# Mutating a minibinder against the protease Prp

The target was the ribosomal processing cysteine protease Prp from an Oscillospiraceae bacterium.

Target sequence: MIKVTIFYQKKNSVSGFKIEGHSGYSEKGSDIVCSAVTTVAMTVVNGLTDVVGIRTKAKVCDGFLECIFPKKLSAEQEYGAKVLTDSMYLTLKNIEQQYKDYIVIIERRCSK

Starting binder sequence: SRIRRFFRDFLRAIRSFEYSPKEQRAIENFERRLTRAMESTSSDRVAIRILLRGVAEFLRILQQ

Structure prediction before any mutation:
């Protein structure tokens, strides 16, 4: 199962996300769900850095992706980040609804 | 642009999977539509949205 964790610093302000594991979907020796989720995540990481101009801390290795946003963003960066992370969330929710046994989305909020 | 590289990597990945004859036809049509959409824009912001929607559509096709 793929675990997607989305971290929130404010009400609906994403501060980072993490993707872990393998879906176990394909008995054909390939992980089609994992490939799709990886493409979504990497596209969003690229959009944050190269289109919005946010210096993220990103870590990518086998079965693991983590992207942590800087603590402070400008108003323009916050807007661009929200567009990308809302798009990511909607896309990943659609995937989760189609592949319920292979992916779970976890939202974690800082209480303070 | 790096978004175009991720698009090409995605196409390579979906081409590596085995499909039924019906799925193969649907995937080939999908690839053409996605490629046409990605080529229709020079905006990375628009290209990102096209690719994100495309990934969801690809998985939806395989559920049918």
């Amino acid at each position: 199962m793929i675990k997607v964790t989305i971290f929130y610093q404010k009400k609906n302000s994403v501060s980072g996300f993490k993707i872990e594991g393998h879906s176990g979907y394909s008995e054909k020796g390939s992980d089609i769900v994992c490939s799709a989720v990886t493409t979504v995540a990497m596209t969003v990481v690229n959009g944050l850095t190269d289109v919005v101009g946010i210096r993220t801390k990103a870590k990518v290795c086998d079965g693991f992706l983590e992207c942590i946003f800087p603590k402070k963003l400008s108003a323009e960066q916050e807007y661009g980040a929200k567009v990308l992370t809302d798009s990511m969330y909607l896309t990943l929710k659609n995937i989760e609804q189609q592949y319920k046994d292979y992916i779970v989305i976890i939202e974690r909020r800082c209480s303070k | 642009s790096r978004i175009r590289r991720f698009f090409r990597d995605f196409l390579r990945a979906i081409r590596s999977f085995e499909y039924s004859p019906k799925e193969q036809r649907a995937i080939e049509n999908f690839e053409r539509r996605l490629t046409r959409a990605m080529e229709s824009t020079s905006s990375d912001r628009v290209a990102i949205r096209i690719l994100l929607r495309g990934v969801a559509e690809f998985l939806r096709i395989l559920q049918q």

All structures and binding effects described here were predicted computationally, and none was measured.

## Step 1: R2K and Q63L

Together, R2K and Q63L lowered predicted affinity relative to the starting design, which remained the incumbent. Binder R2 had hydrogen-bonded to target N46 and formed a salt bridge with D50, while binder Q63 had engaged target Q98 and Y99. The variant could not be placed reliably, leaving the cause unresolved.

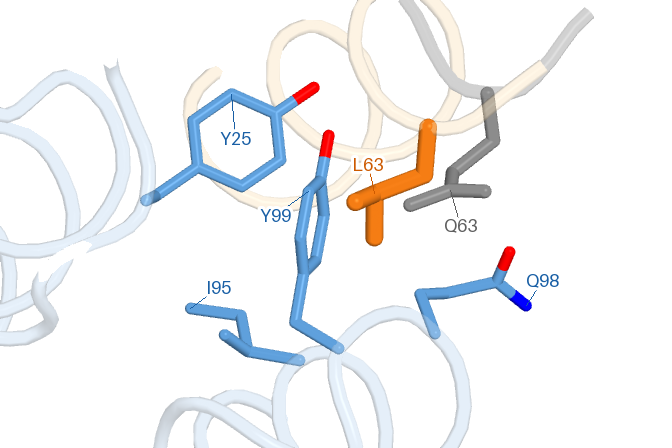
Q63L, overlaid on the earlier design's pose near target Y25, Q98 and Y99, with the old side chain gray, the new one orange and target residues blue. Only one of the repeated predictions is pictured each time, with dashes for its possible hydrogen bonds; the text goes by what most predictions agree on, which may be fewer bonds.

## Step 2: R2H and L52A

In a word, the prediction for R2H with L52A was worse, and the pair was discarded. No dependable binding mode emerged. Histidine may have been unable to sustain the salt bridge to target D50, and alanine offered little to target V40, T43, V44 and S87, against which the leucine had rested.

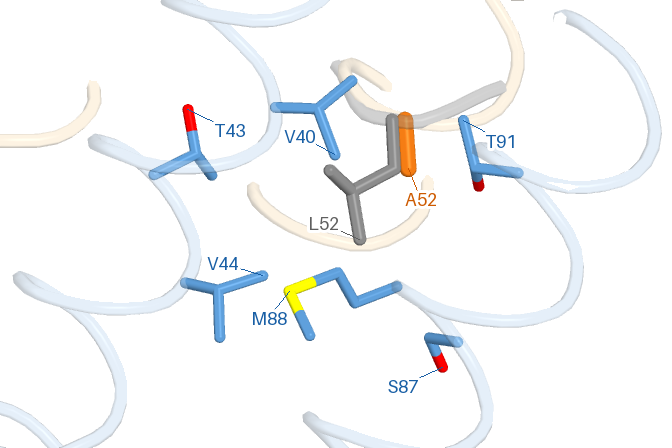
L52A, overlaid on the earlier design's pose beside target V40, T43, V44 and S87.

## Step 3: F17L and L62V

With F17L and L62V, the modelled complex seemed more loosely bound, and neither was kept. Both original loop residues had leaned on target I32. Shrinking them together may have uncovered that hydrophobic side chain, although the variant's position was too uncertain to tell.

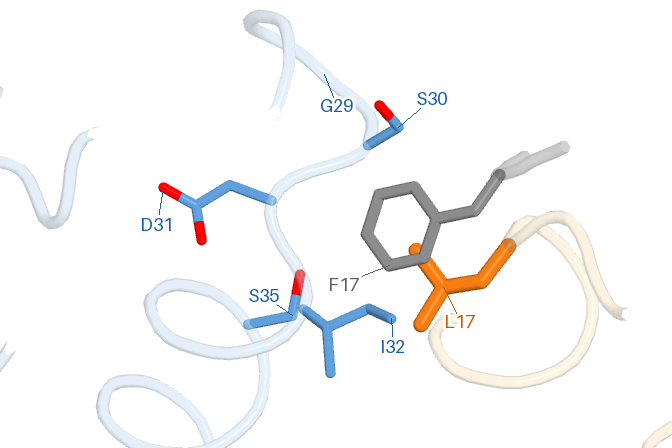
F17L near target D31, I32 and S35.

## Step 4: F17H and R45L

The variant carrying F17H and R45L was predicted to bind more strongly, and it became the incumbent. Histidine preserved the ring contact with target I32. In the binder's third helix, L45 settled against target V51 and L84, where arginine had only grazed V51. This hydrophobic match plausibly offset lost hydrogen bonds to target N46 and K28, but neither mutation was tested alone.

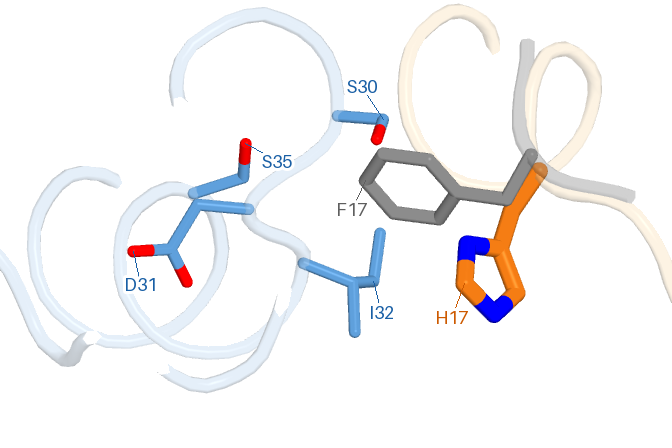
F17H beside target S30, I32 and S35.

## Step 5: A56L and F58V

A56L with F58V was predicted to be detrimental to binding and was dropped. Binder L56 reached target T91 and N94, which alanine had scarcely met, but V58 largely withdrew from target I32. Binder L52 also lost contact with target T43, V44 and S87, suggesting that the third helix sat less well.

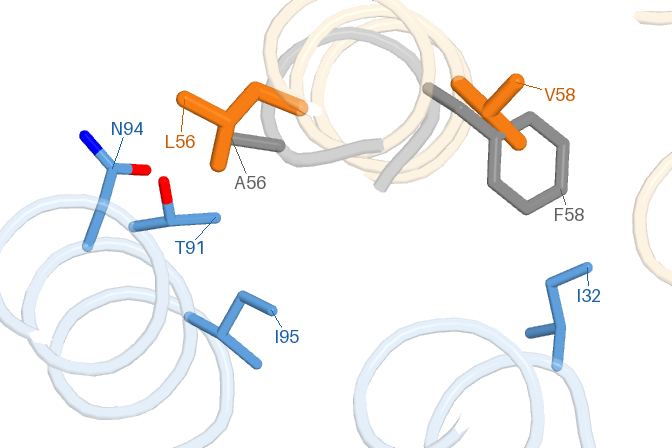
A56L and F58V with target I32, T91, N94 and I95.

## Step 6: L52S and V55D

Predicted affinity fell sharply with L52S and V55D, so the incumbent stood. Binder L52 and V55 had together covered a helical stretch of the target from A36 to V44. No reliable pose was found, but a small polar group and a carboxylate would be expected to suit that largely nonpolar surface poorly.

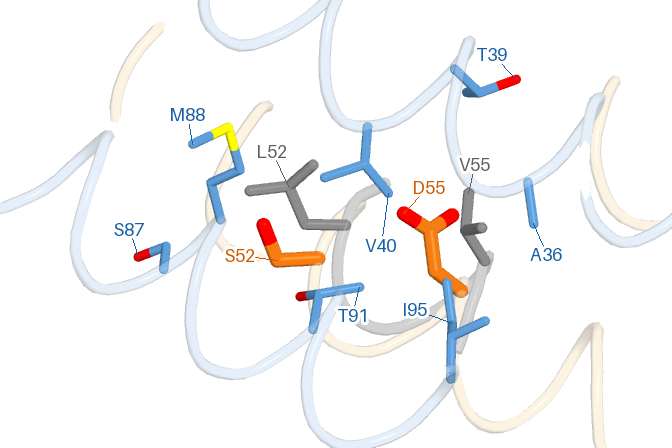
L52S and V55D facing target A36, T39 and V40.

## Step 7: R49L and Q63P

The computed verdict on R49L with Q63P was favorable, and both were carried forward. Like the arginine before it, binder L49 only skirted the target near S87. P63 gave up the glutamine's contacts with target Q98 and Y99, and its backbone hydrogen-bonded to target Y25. Binder L62 regained target I32, and Q64 met target Q98. The rearranged tail may have helped, though the mutations' contributions were not separated.

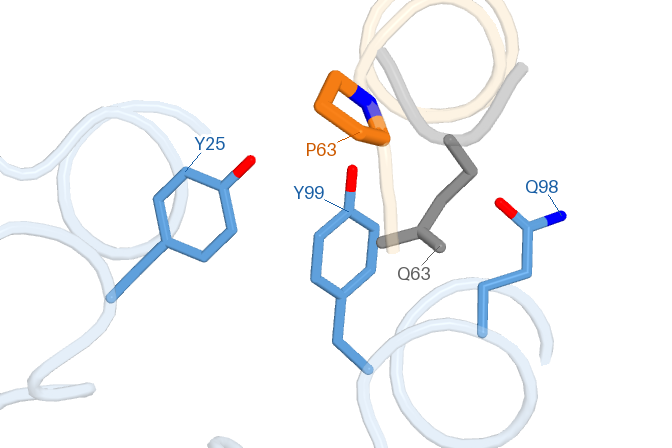
Q63P among target Y25, Q98 and Y99.

## Step 8: L52A

With L52A alone, the modelled complex seemed far more loosely bound, and the mutation was rejected. The binder no longer had a well-defined placement. This isolated result suggested that the leucine's bulk against target V40, T43, V44 and S87 anchored the interface.

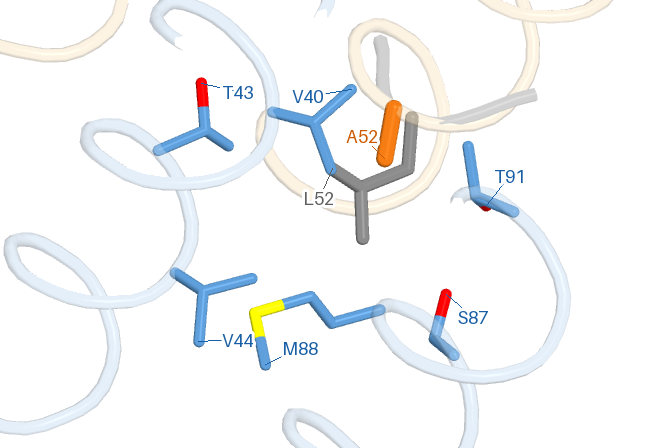
L52A opposite target V40, T43, V44 and S87.

## Step 9: F6N

Predicted binding of the F6N variant was much stronger than that of the incumbent, which it replaced. In the binder's first helix, phenylalanine had lain against target M42 and N46. Asparagine instead contacted T43 and hydrogen-bonded to N46, and binder R2 and I3 also closed onto N46. A compact amide apparently complemented this polar spot better than a bulky ring.

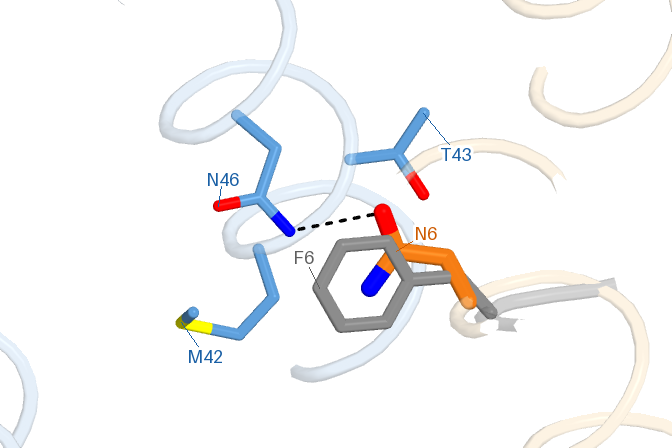
F6N beside target M42, T43 and N46.

## Step 10: L52K

L52K was predicted to impair binding and was not retained. Lysine kept contact with target V40 and S87, reached T91, and hydrogen-bonded to S87 and the L84 backbone, but it abandoned T43 and V44. The new bonds probably could not repay the lost packing and the cost of partly burying a charge.

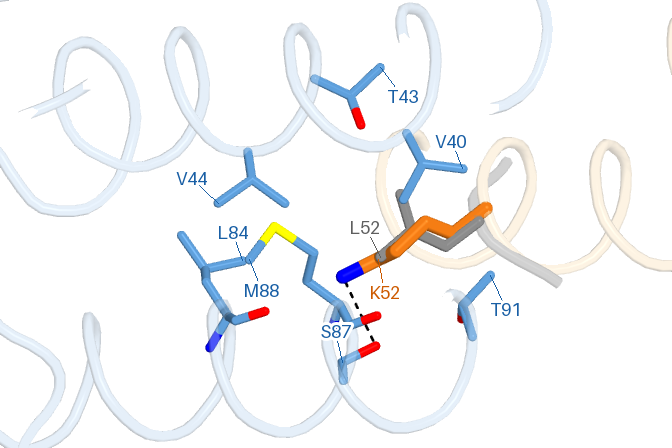
L52K among target V40, T43, V44, L84, S87 and T91.

## Step 11: N6D and R60V

N6D and R60V diminished predicted affinity, leaving the incumbent in place. Binder D6 still hydrogen-bonded to target N46 but no longer rested on T43. V60 lacked the arginine's hydrogen bond to target N94 and hardly reached Q98. Backbone bonds to target Y25 and Y99 also disappeared, so either end of the interface could have been responsible.

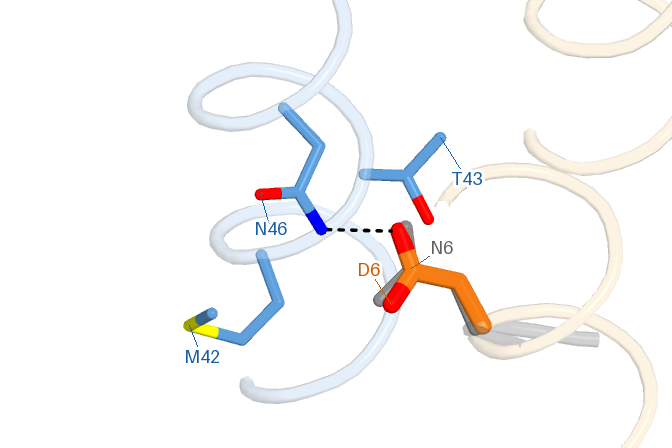
N6D near target M42, T43 and N46.

## Step 12: L45A and F58S

The prediction for L45A with F58S was much worse, and both were set aside. Binder L45 had by then only brushed target V51 and L84, and alanine retained a faint contact with V51. Serine lost the phenylalanine's hold on target I32 entirely. That seemed the larger loss, consistent with step 5, although position 58 was never mutated alone.

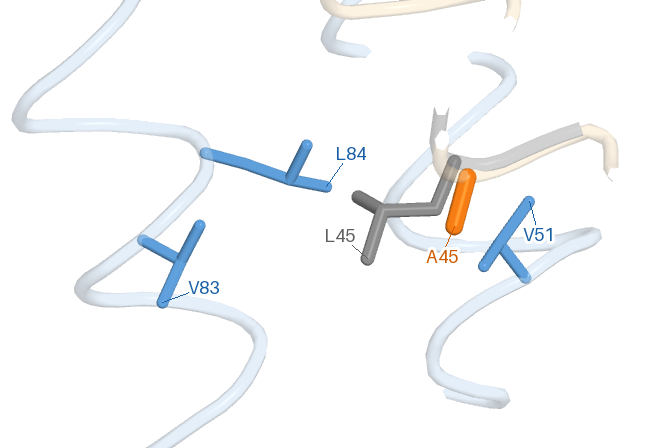
L45A near target V51, V83 and L84.

## Step 13: S43D and P63Q

With S43D and P63Q, the modelled complex seemed about as tightly bound, and the incumbent was kept. Binder loop position 43 made no lasting target contact with either side chain. Glutamine exchanged the proline's backbone bond to target Y25 for packing and a hydrogen bond with Y99, suggesting that the tail had comparable alternative arrangements.

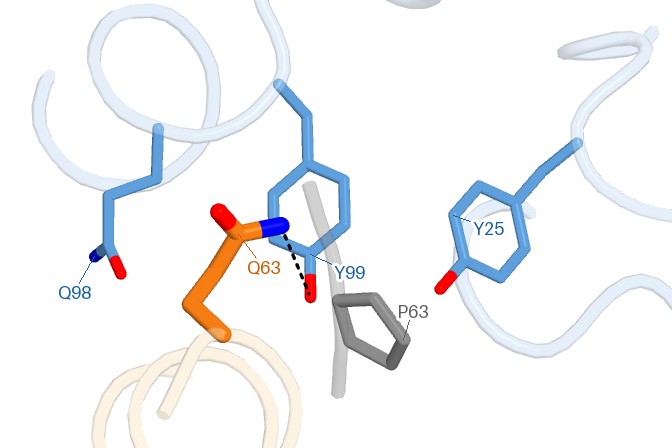
P63Q among target Y25, Q98 and Y99.

## Step 14: L59E

The L59E variant was predicted to bind more weakly and was discarded. Leucine had nestled among target V33, A36, I95 and Y99. Glutamate lost V33, though it kept the others and hydrogen-bonded to Y99, and the binder's tail released target Y25. A carboxylate was probably ill suited to this hydrophobic pocket.

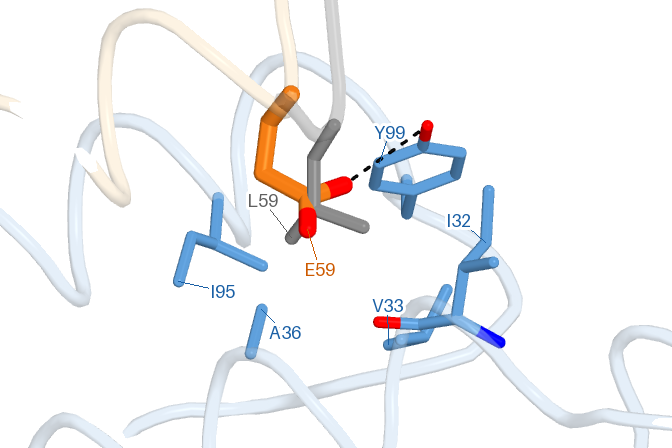
L59E with target V33, A36, I95 and Y99.

## Step 15: A13M

A13M was predicted to be roughly neutral for binding and was not adopted. From the first helix, methionine packed against target I32 and S35, which alanine had only approached, while binder L51 lost target T39. The added bulk may simply have traded one contact for another.

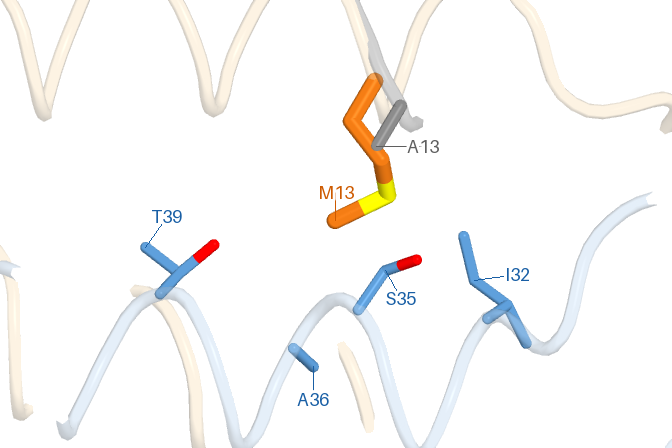
A13M beside target I32, S35 and T39.

## Step 16: I48A and P63E

Predicted affinity was essentially retained with I48A and P63E, and the incumbent was unchanged. Alanine largely relinquished the isoleucine's packing on target T43 and L84, while E63 contacted target Q98 in place of Y25. Binder L45 moved onto L84 and H17 hydrogen-bonded to the target S30 backbone, which may have compensated.

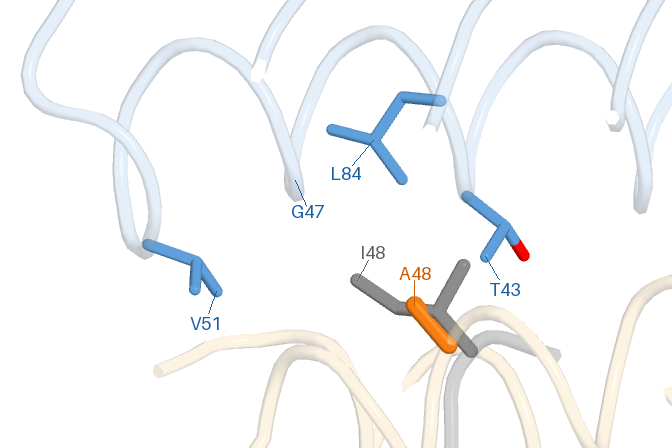
I48A near target T43, V51 and L84.

## The final design

The best design was the incumbent from step 9, carrying F6N, F17H, R45L, R49L and Q63P. It was predicted to bind far better than the starting design, with a confidently modelled interface.

Final binder sequence: SRIRRNFRDFLRAIRSHEYSPKEQRAIENFERRLTRAMESTSSDLVAILILLRGVAEFLRILPQ

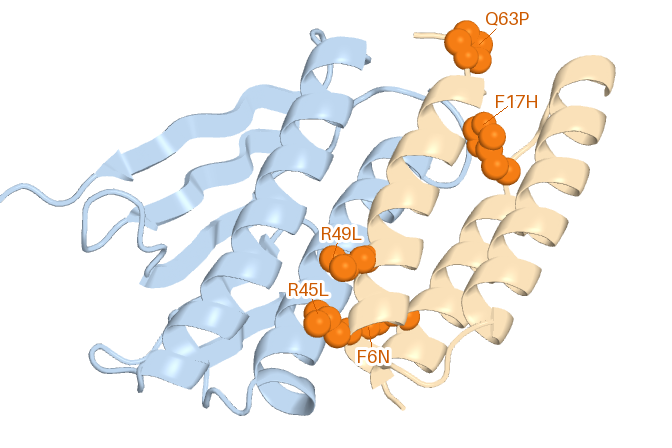
The final complex, with the target pale blue, the binder pale orange and side chains that differ from the start as orange spheres.

## What the predictions favored

The predictions favored a hydrophobic third helix on the binder, with leucine at 52 against target V40, T43 and V44, and leucine at 59 against target V33, A36, I95 and Y99. Single mutations argued against shrinking the former or charging either. Paired mutations gave less direct support to a nonpolar residue at 55 and a large one at 58, covering target I32.

The flanks favored polar chemistry. The clearest gain came from a small amide at binder position 6, replacing an aromatic ring beside target N46. Arginines at binder positions 2 and 60, partnering target D50 and N94 respectively, appeared worth keeping, although they were mutated only in pairs.

Binder positions 13, 43, 48 and 63 seemed tolerant of the changes tried. Extra hydrogen bonds did not rescue a charge placed in the hydrophobic core, and the predictions favored keeping that core intact while matching polar groups at its edges.